Designing a nanobody against a helix-turn-helix transcriptional regulator

Target, a helix-turn-helix transcriptional regulator: MLDFWLNVKERLDDNDISQKELAAAINESYNTLQSWITKDRLPNAEQAVNIARVLKTSVEYLVTKKDLNFKKDNSRTIALLEQAIESLR

Starting nanobody, numbered sequentially along the chain: EVQLVESGGGLVQTGDSLRLSCAASGSDSSLPRVAWFRQAPGKQRELVARVRHNGRLEYADFAKVRFTISRDTAKQTVYLQMSSLRPEDTAVYYCAVKRLYDYYWGQGTQVTVSS

All structures and outcomes here are computed predictions, not measurements, and real binding may differ.

1. Problem: What happens when the starting nanobody's Tyr101, in CDR3, changes to Leu? Solution: The candidate underperforms in silico, so the starting design is the current lead. Leucine still packs on target Asn15, Ile17 and Lys56 and adds Leu55, but cannot make tyrosine's hydrogen bond to the Val54 backbone. That loss, along with lost binder contacts to target Asp13 and Asp16, probably outweighs the gains, which include a salt bridge from binder Asp102 to Lys56.

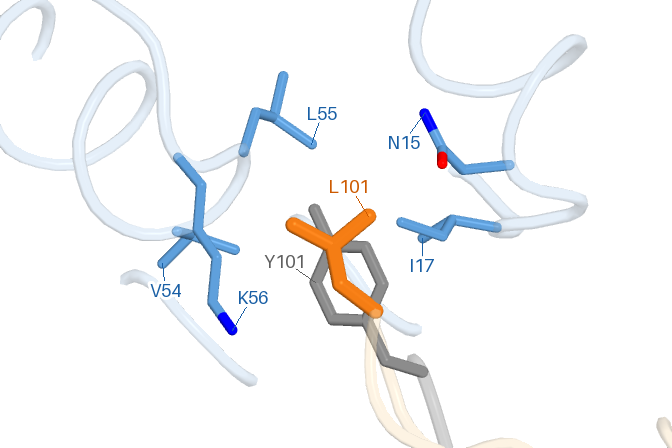
Tyr101 to Leu near target Asn15, Ile17, Val54, Leu55 and Lys56, with the old side chain gray, the new one orange and target residues blue. Throughout, dashed lines are the polar contacts of just the one model drawn; the text follows the consensus of the predictions, so the two can differ.

2. Problem: How does the binder fare with Lys98 to Asn, also in CDR3? Solution: It underperforms badly in silico, and Lys98 stays. Lysine hydrogen-bonds to the backbone of target Asn15 and Asp16 and packs against Asp16. With asparagine, no reliable binding arrangement is predicted, perhaps because it lacks lysine's reach and charge.

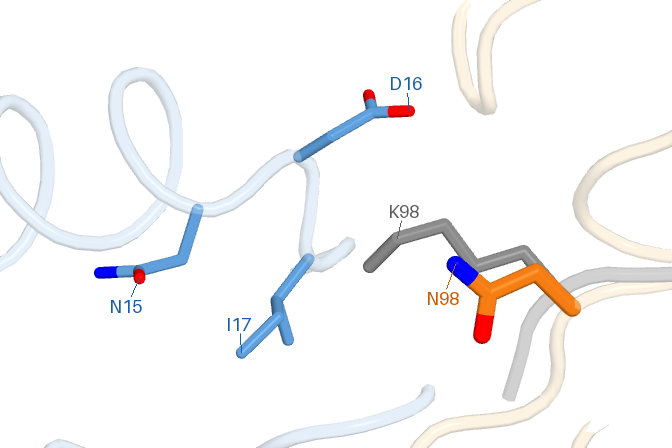
Lys98 to Asn, overlaid on the earlier pose, near target Asn15, Asp16 and Ile17.

3. Problem: What follows from Arg50 to Asn in the binder's CDR2? Solution: The candidate is about level with the current lead in silico and is not adopted. A hydrogen bond to target Asp16 replaces arginine's salt bridge, while binder Arg33, Arg52 and Lys98 lose some contact with that aspartate. A neutral polar partner appears sufficient at position 50.

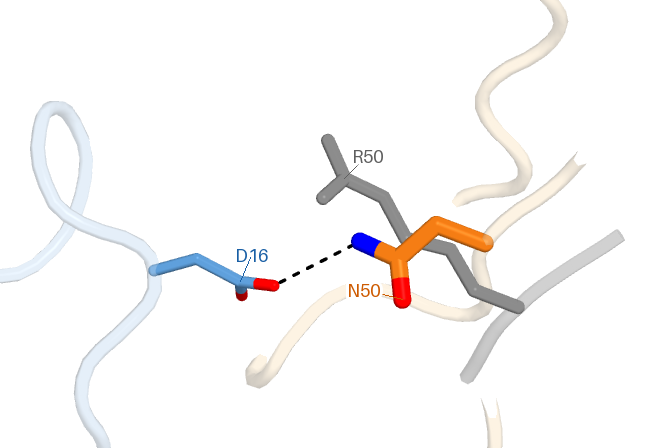
Arg50 to Asn beside target Asp16.

4. Problem: What does Lys98 to Phe do to the binder? Solution: In silico it underperforms by a wide margin and is dropped. The model cannot place this candidate with confidence. A phenyl ring cannot donate lysine's hydrogen bonds to the target backbone at Asn15 and Asp16, so a long, charged donor seems to be what this site needs.

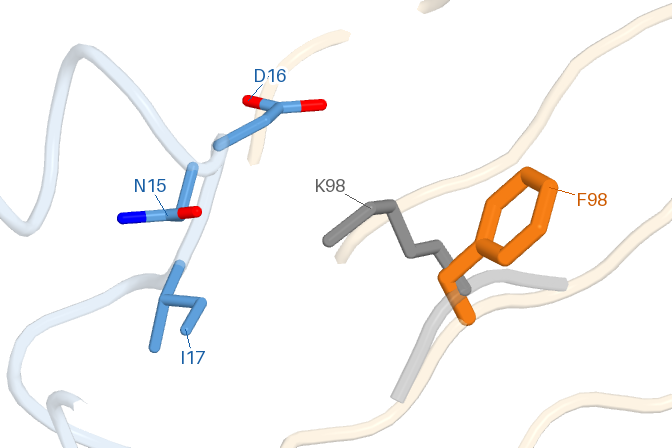
Lys98 to Phe, overlaid on the earlier pose, near target Asn15, Asp16 and Ile17.

5. Problem: How does Arg33 to Gln, in the binder's CDR1, compare? Solution: It outperforms in silico and becomes the current lead. Glutamine gives up arginine's salt bridges to target Asp16 and Glu21, but keeps the hydrogen bond to the Asp16 backbone and forms one to Glu21. The backbone of binder Leu100 also bonds to Glu21, while Arg50 loses its salt bridge. A neutral amide may ease the crowding of positive charges around Asp16.

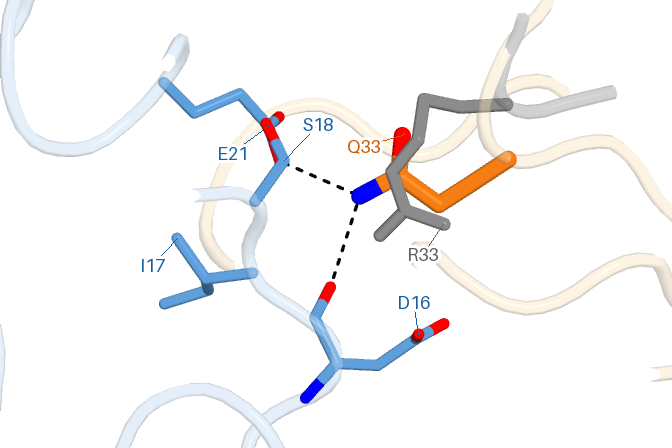
Arg33 to Gln near target Asp16, Ile17, Ser18 and Glu21.

6. Problem: What if the binder takes His53 to Tyr in CDR2 and Tyr101 to Trp together? Solution: The pair outperforms the current lead in silico, and both substitutions carry forward. Tyr53 repeats histidine's contacts, hydrogen-bonding to target Asp13, packing on Asp13, Asp16, Ile17 and Ser18, and bonding to Asp16 through its backbone. Trp101 retains the bond to the target's Val54 backbone and extends its packing to Leu55. Larger rings that preserve the hydrogen bonds may fit more fully, though neither substitution can be credited alone.

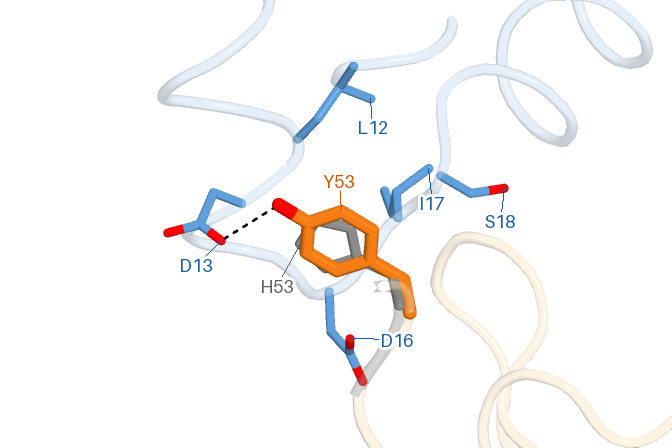
His53 to Tyr near target Leu12, Asp13, Asp16, Ile17 and Ser18.

7. Problem: What is the effect of Arg52 to Trp in the binder's CDR2? Solution: The candidate underperforms heavily in silico, so Arg52 remains. Arginine forms a salt bridge with target Asp13 and hydrogen-bonds to its backbone, whereas tryptophan merely rests against Asp16. Bulk is apparently no replacement for arginine's charged tip on this acidic patch.

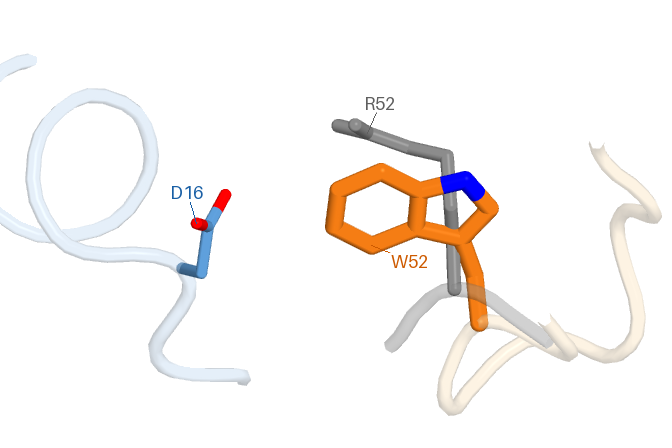
Arg52 to Trp beside target Asp16, with the old binder overlaid on the new pose.

8. Problem: Where does Leu100 to Phe, in CDR3, leave the binder? Solution: This candidate outperforms in silico and takes over as the current lead. Phenylalanine keeps leucine's packing on target Glu21 and Ala25 and its backbone bond to Glu21, and also reaches Ile17 and Val54. The ring probably covers this largely nonpolar patch better. Meanwhile, binder Gln33 switches a hydrogen bond from Glu21 to Asp16, and Arg52 regains a salt bridge with Asp16.

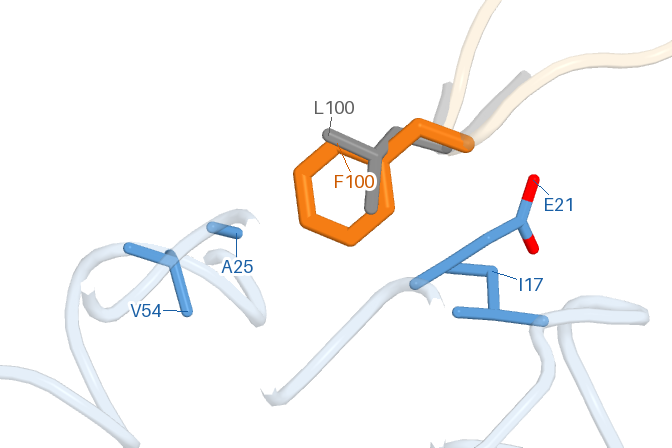
Leu100 to Phe near target Ile17, Glu21, Ala25 and Val54.

9. Problem: How do Arg52 to Tyr and Tyr53 to Ile work together in the binder? Solution: They underperform severely in silico, and neither is kept. No dependable pose emerges. The substitutions remove the charge that pairs with target Asp13 and Asp16 and the hydroxyl that bonds to Asp13, and either loss could be responsible.

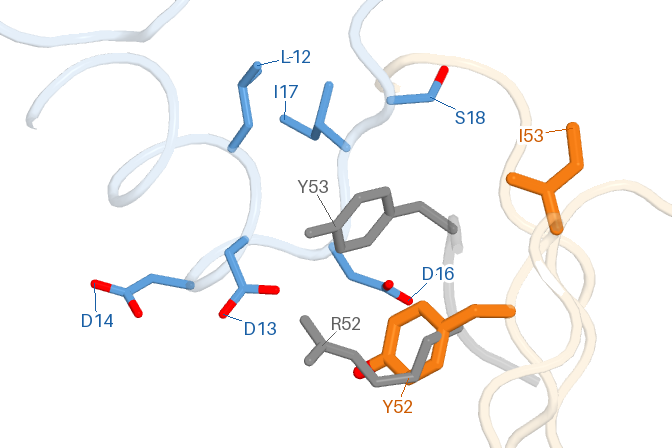
Arg52 to Tyr and Tyr53 to Ile, overlaid on the earlier pose, near target Leu12, Asp13, Asp14, Asp16, Ile17 and Ser18.

10. Problem: What comes of Trp101 to Val in the binder? Solution: The candidate greatly underperforms the current lead in silico and is set aside. The predicted complex becomes uncertain. Valine is probably too small to span target Asn15, Ile17, Leu55 and Lys56, and its side chain has no donor for the Val54 backbone.

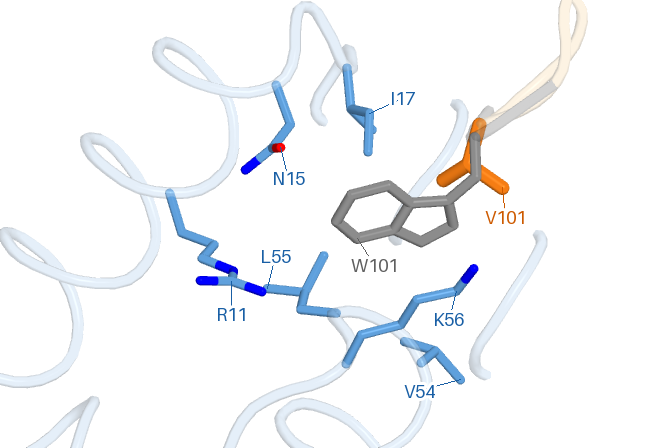
Trp101 to Val, overlaid on the earlier pose, near target Arg11, Asn15, Ile17, Val54, Leu55 and Lys56.

11. Problem: What happens with Arg52 to Lys and Tyr53 to Phe in the same binder? Solution: The combination underperforms in silico, leaving the current lead in place. Lysine is still positive, yet only packs on target Asp16, without arginine's salt bridges. Phenylalanine keeps the contacts with Asp16, Ile17 and Ser18 but not those with Asp13. Neither residue now holds Asp13, a likely cause that cannot be assigned to just one substitution.

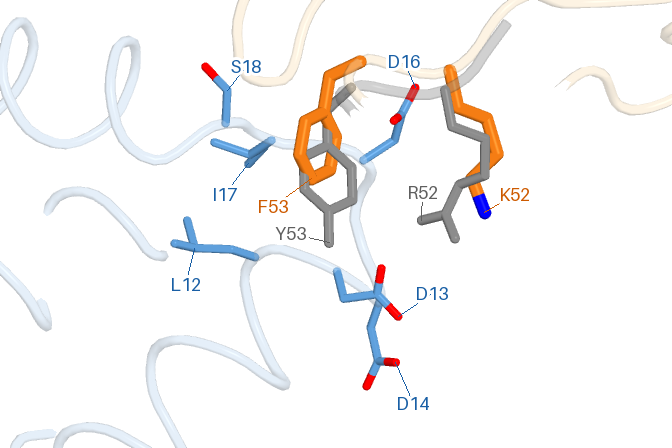
Arg52 to Lys and Tyr53 to Phe near target Leu12, Asp13, Asp14, Asp16, Ile17 and Ser18.

12. Problem: How does the binder respond to Ser30 to Asn in CDR1? Solution: Performance in silico is essentially unchanged, and Ser30 is retained. Neither side chain makes lasting contact with the target, which is presumably why the swap matters so little.

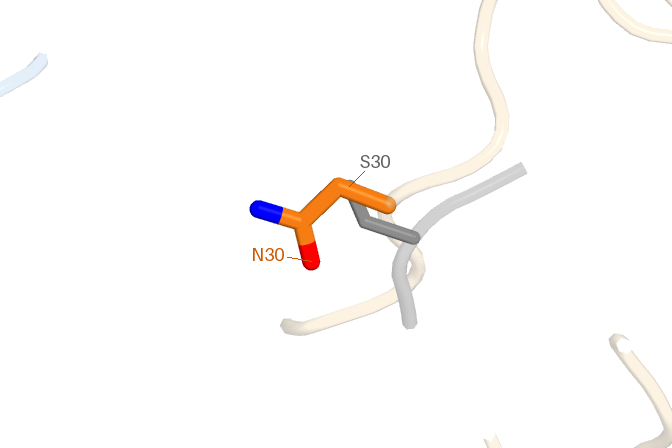
Ser30 to Asn, with no target residue near enough to draw.

13. Problem: What results from Gln33 to Thr in the binder? Solution: It underperforms sharply in silico, so Gln33 stays. Glutamine hydrogen-bonds to both the side chain and backbone of target Asp16, which threonine only grazes. Binder Tyr53 also loses contacts, and the Arg50 salt bridge, present again in the current lead, disappears. Since arginine and glutamine both reach Asp16, threonine is probably too short.

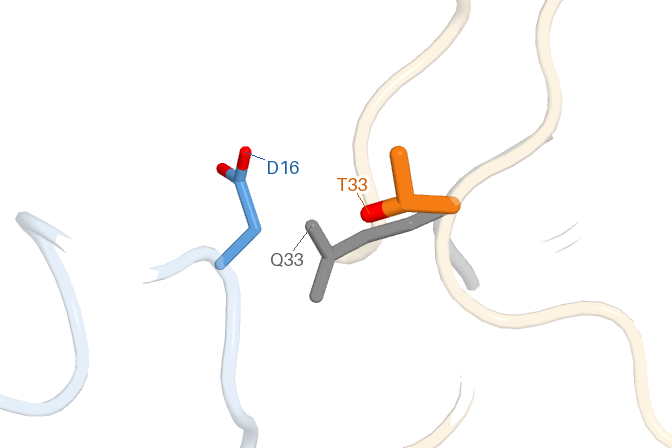
Gln33 to Thr beside target Asp16, with the old binder overlaid on the new pose.

14. Problem: How does Arg50 to His affect the binder? Solution: This candidate underperforms in silico and is not carried forward. Histidine forms no salt bridge and just brushes target Asp16 and Leu80, while binder Gln33 loses its bond to the Asp16 side chain. Binder Phe37 gains packing on target Ala84, but binder Arg52 comes near the like-charged target Arg76. Asparagine managed a hydrogen bond from position 50, so the trouble may be that histidine makes no polar link to Asp16.

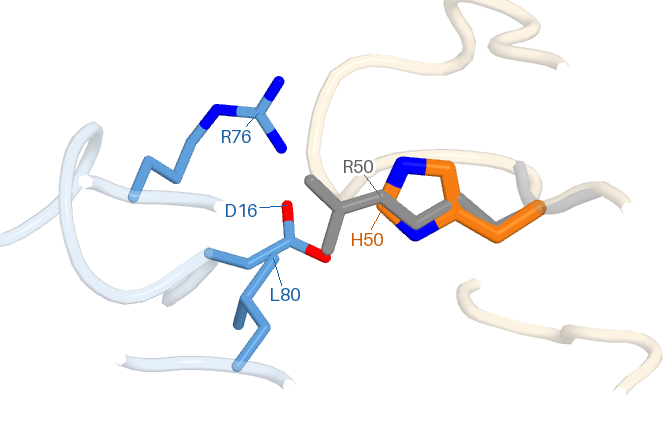
Arg50 to His near target Asp16, Arg76 and Leu80, with the old binder overlaid on the new pose.

15. Problem: And what of Arg52 to His in the binder? Solution: In silico, it underperforms by a large margin, and arginine is kept. Histidine hydrogen-bonds to and packs on target Asp16, but loses the salt bridges and all contact with Asp13. Binder Gln33, Arg50 and Lys98 also lose polar links to Asp16. A shorter, mostly neutral side chain seems unable to span the two aspartates.

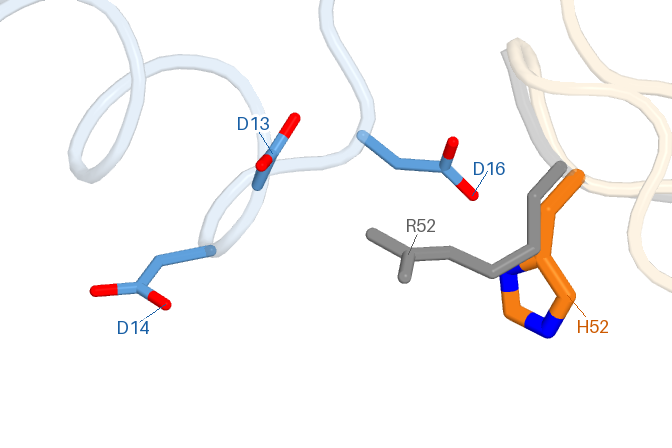
Arg52 to His near target Asp13, Asp14 and Asp16.

16. Problem: What does the binder make of Tyr53 to Asp? Solution: The candidate underperforms drastically in silico and is discarded. Tyrosine's contacts along target Asp13, Asp16, Ile17 and Ser18 give way to a hydrogen bond with Ser18, and binder Arg52 loses its salt bridge to Asp13. Losing the ring probably hurts, and a negative charge may be unwelcome beside the target's aspartates.

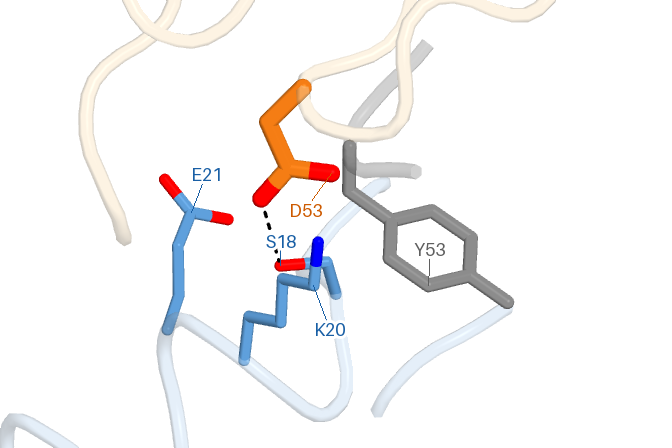
Tyr53 to Asp near target Ser18, Lys20 and Glu21, with the old binder overlaid on the new pose.

17. Problem: How does Trp101 to Phe play out in the binder? Solution: The current lead holds, as the candidate underperforms in silico. Phenylalanine packs on the same target residues, Asn15, Ile17, Leu55 and Lys56, but makes no hydrogen bond to the Val54 backbone. Leucine lacked that bond too, which suggests that position 101 benefits from a donor as well as a ring.

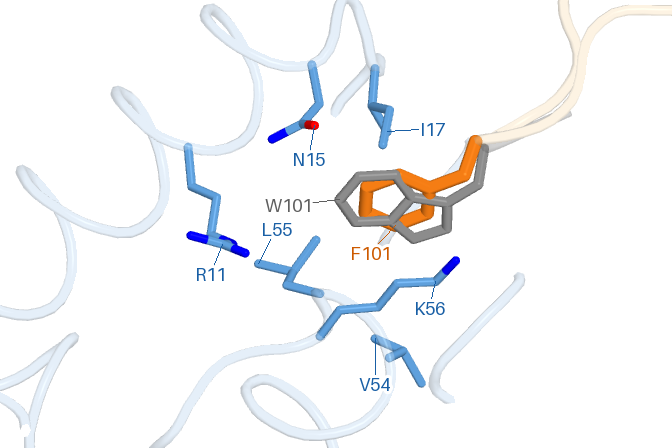
Trp101 to Phe near target Arg11, Asn15, Ile17, Val54, Leu55 and Lys56.

18. Problem: What changes with Tyr53 to Leu in the binder? Solution: It strongly underperforms in silico, so Tyr53 remains. Leucine preserves the contacts with target Asp16, Ile17 and Ser18 but lets go of Asp13. The binder shifts position, and its Gln33, Arg50 and Arg52 lose polar contacts. Nonpolar packing alone seems insufficient to hold this loop in place.

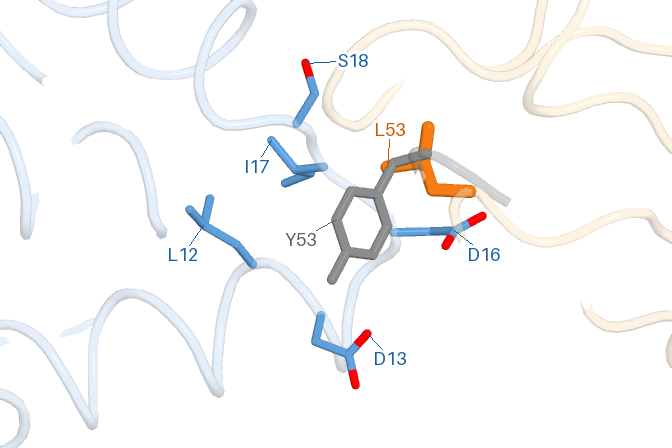
Tyr53 to Leu near target Leu12, Asp13, Asp16, Ile17 and Ser18.

19. Problem: How does the binder do with Tyr53 to Ser? Solution: The candidate underperforms substantially in silico and is not kept. Serine's hydroxyl bonds to target Asp16 instead of Asp13, packing on Asp13 and Ile17 is lost, and binder Arg50 loses its salt bridge. A hydroxyl apparently needs tyrosine's ring to carry it out to Asp13.

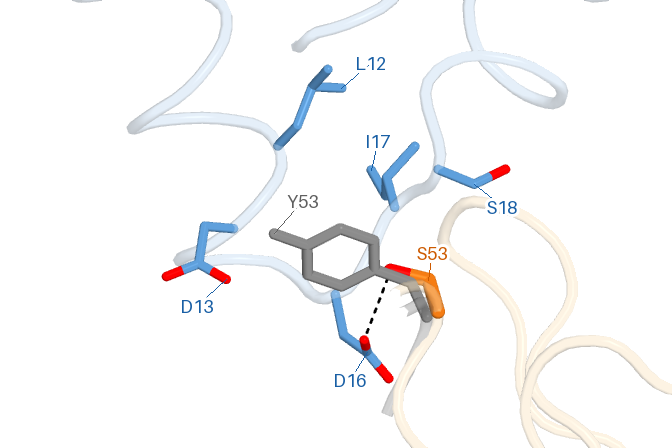
Tyr53 to Ser near target Leu12, Asp13, Asp16, Ile17 and Ser18.

The best design overall is candidate 8, which combines Arg33 to Gln, His53 to Tyr, Leu100 to Phe and Tyr101 to Trp. It far outperforms the starting nanobody in silico, and its interface is predicted with confidence.

Final sequence: EVQLVESGGGLVQTGDSLRLSCAASGSDSSLPQVAWFRQAPGKQRELVARVRYNGRLEYADFAKVRFTISRDTAKQTVYLQMSSLRPEDTAVYYCAVKRFWDYYWGQGTQVTVSS

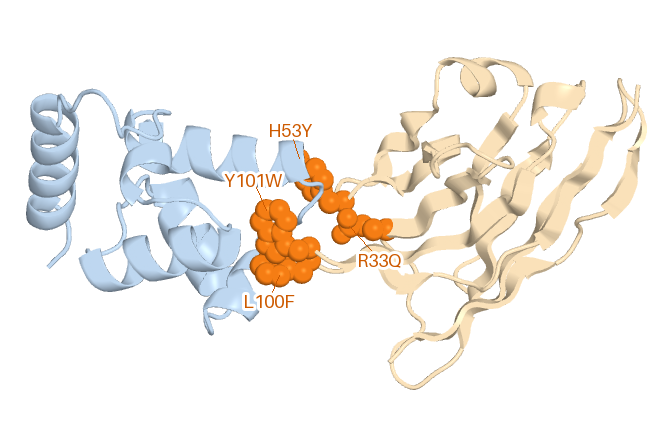
The whole final complex, with the target pale blue, the binder pale orange and side chains that differ from the start as orange spheres.

The predictions favor a binder that surrounds target Asp16 with hydrogen-bond donors and also holds Asp13. On the binder, that means a long, neutral glutamine at 33, lysine at 98 to reach the target backbone, and arginine at 52 to span both aspartates. Position 53 suits a ring that can hydrogen-bond to Asp13, such as tyrosine. Position 50 is more tolerant, accepting arginine or asparagine as a partner for Asp16, though histidine does less well.

Around target Ile17 and Val54, the predictions favor aromatic side chains in CDR3: phenylalanine at 100 for packing, and a large ring with a donor at 101, such as tryptophan, to bond to the Val54 backbone. They disfavor shortening the side chains at 33, 53, 98 or 101, replacing Arg52, putting a negative charge at 53, and giving up the hydrogen bonds at 53, 98 or 101 for nonpolar packing alone.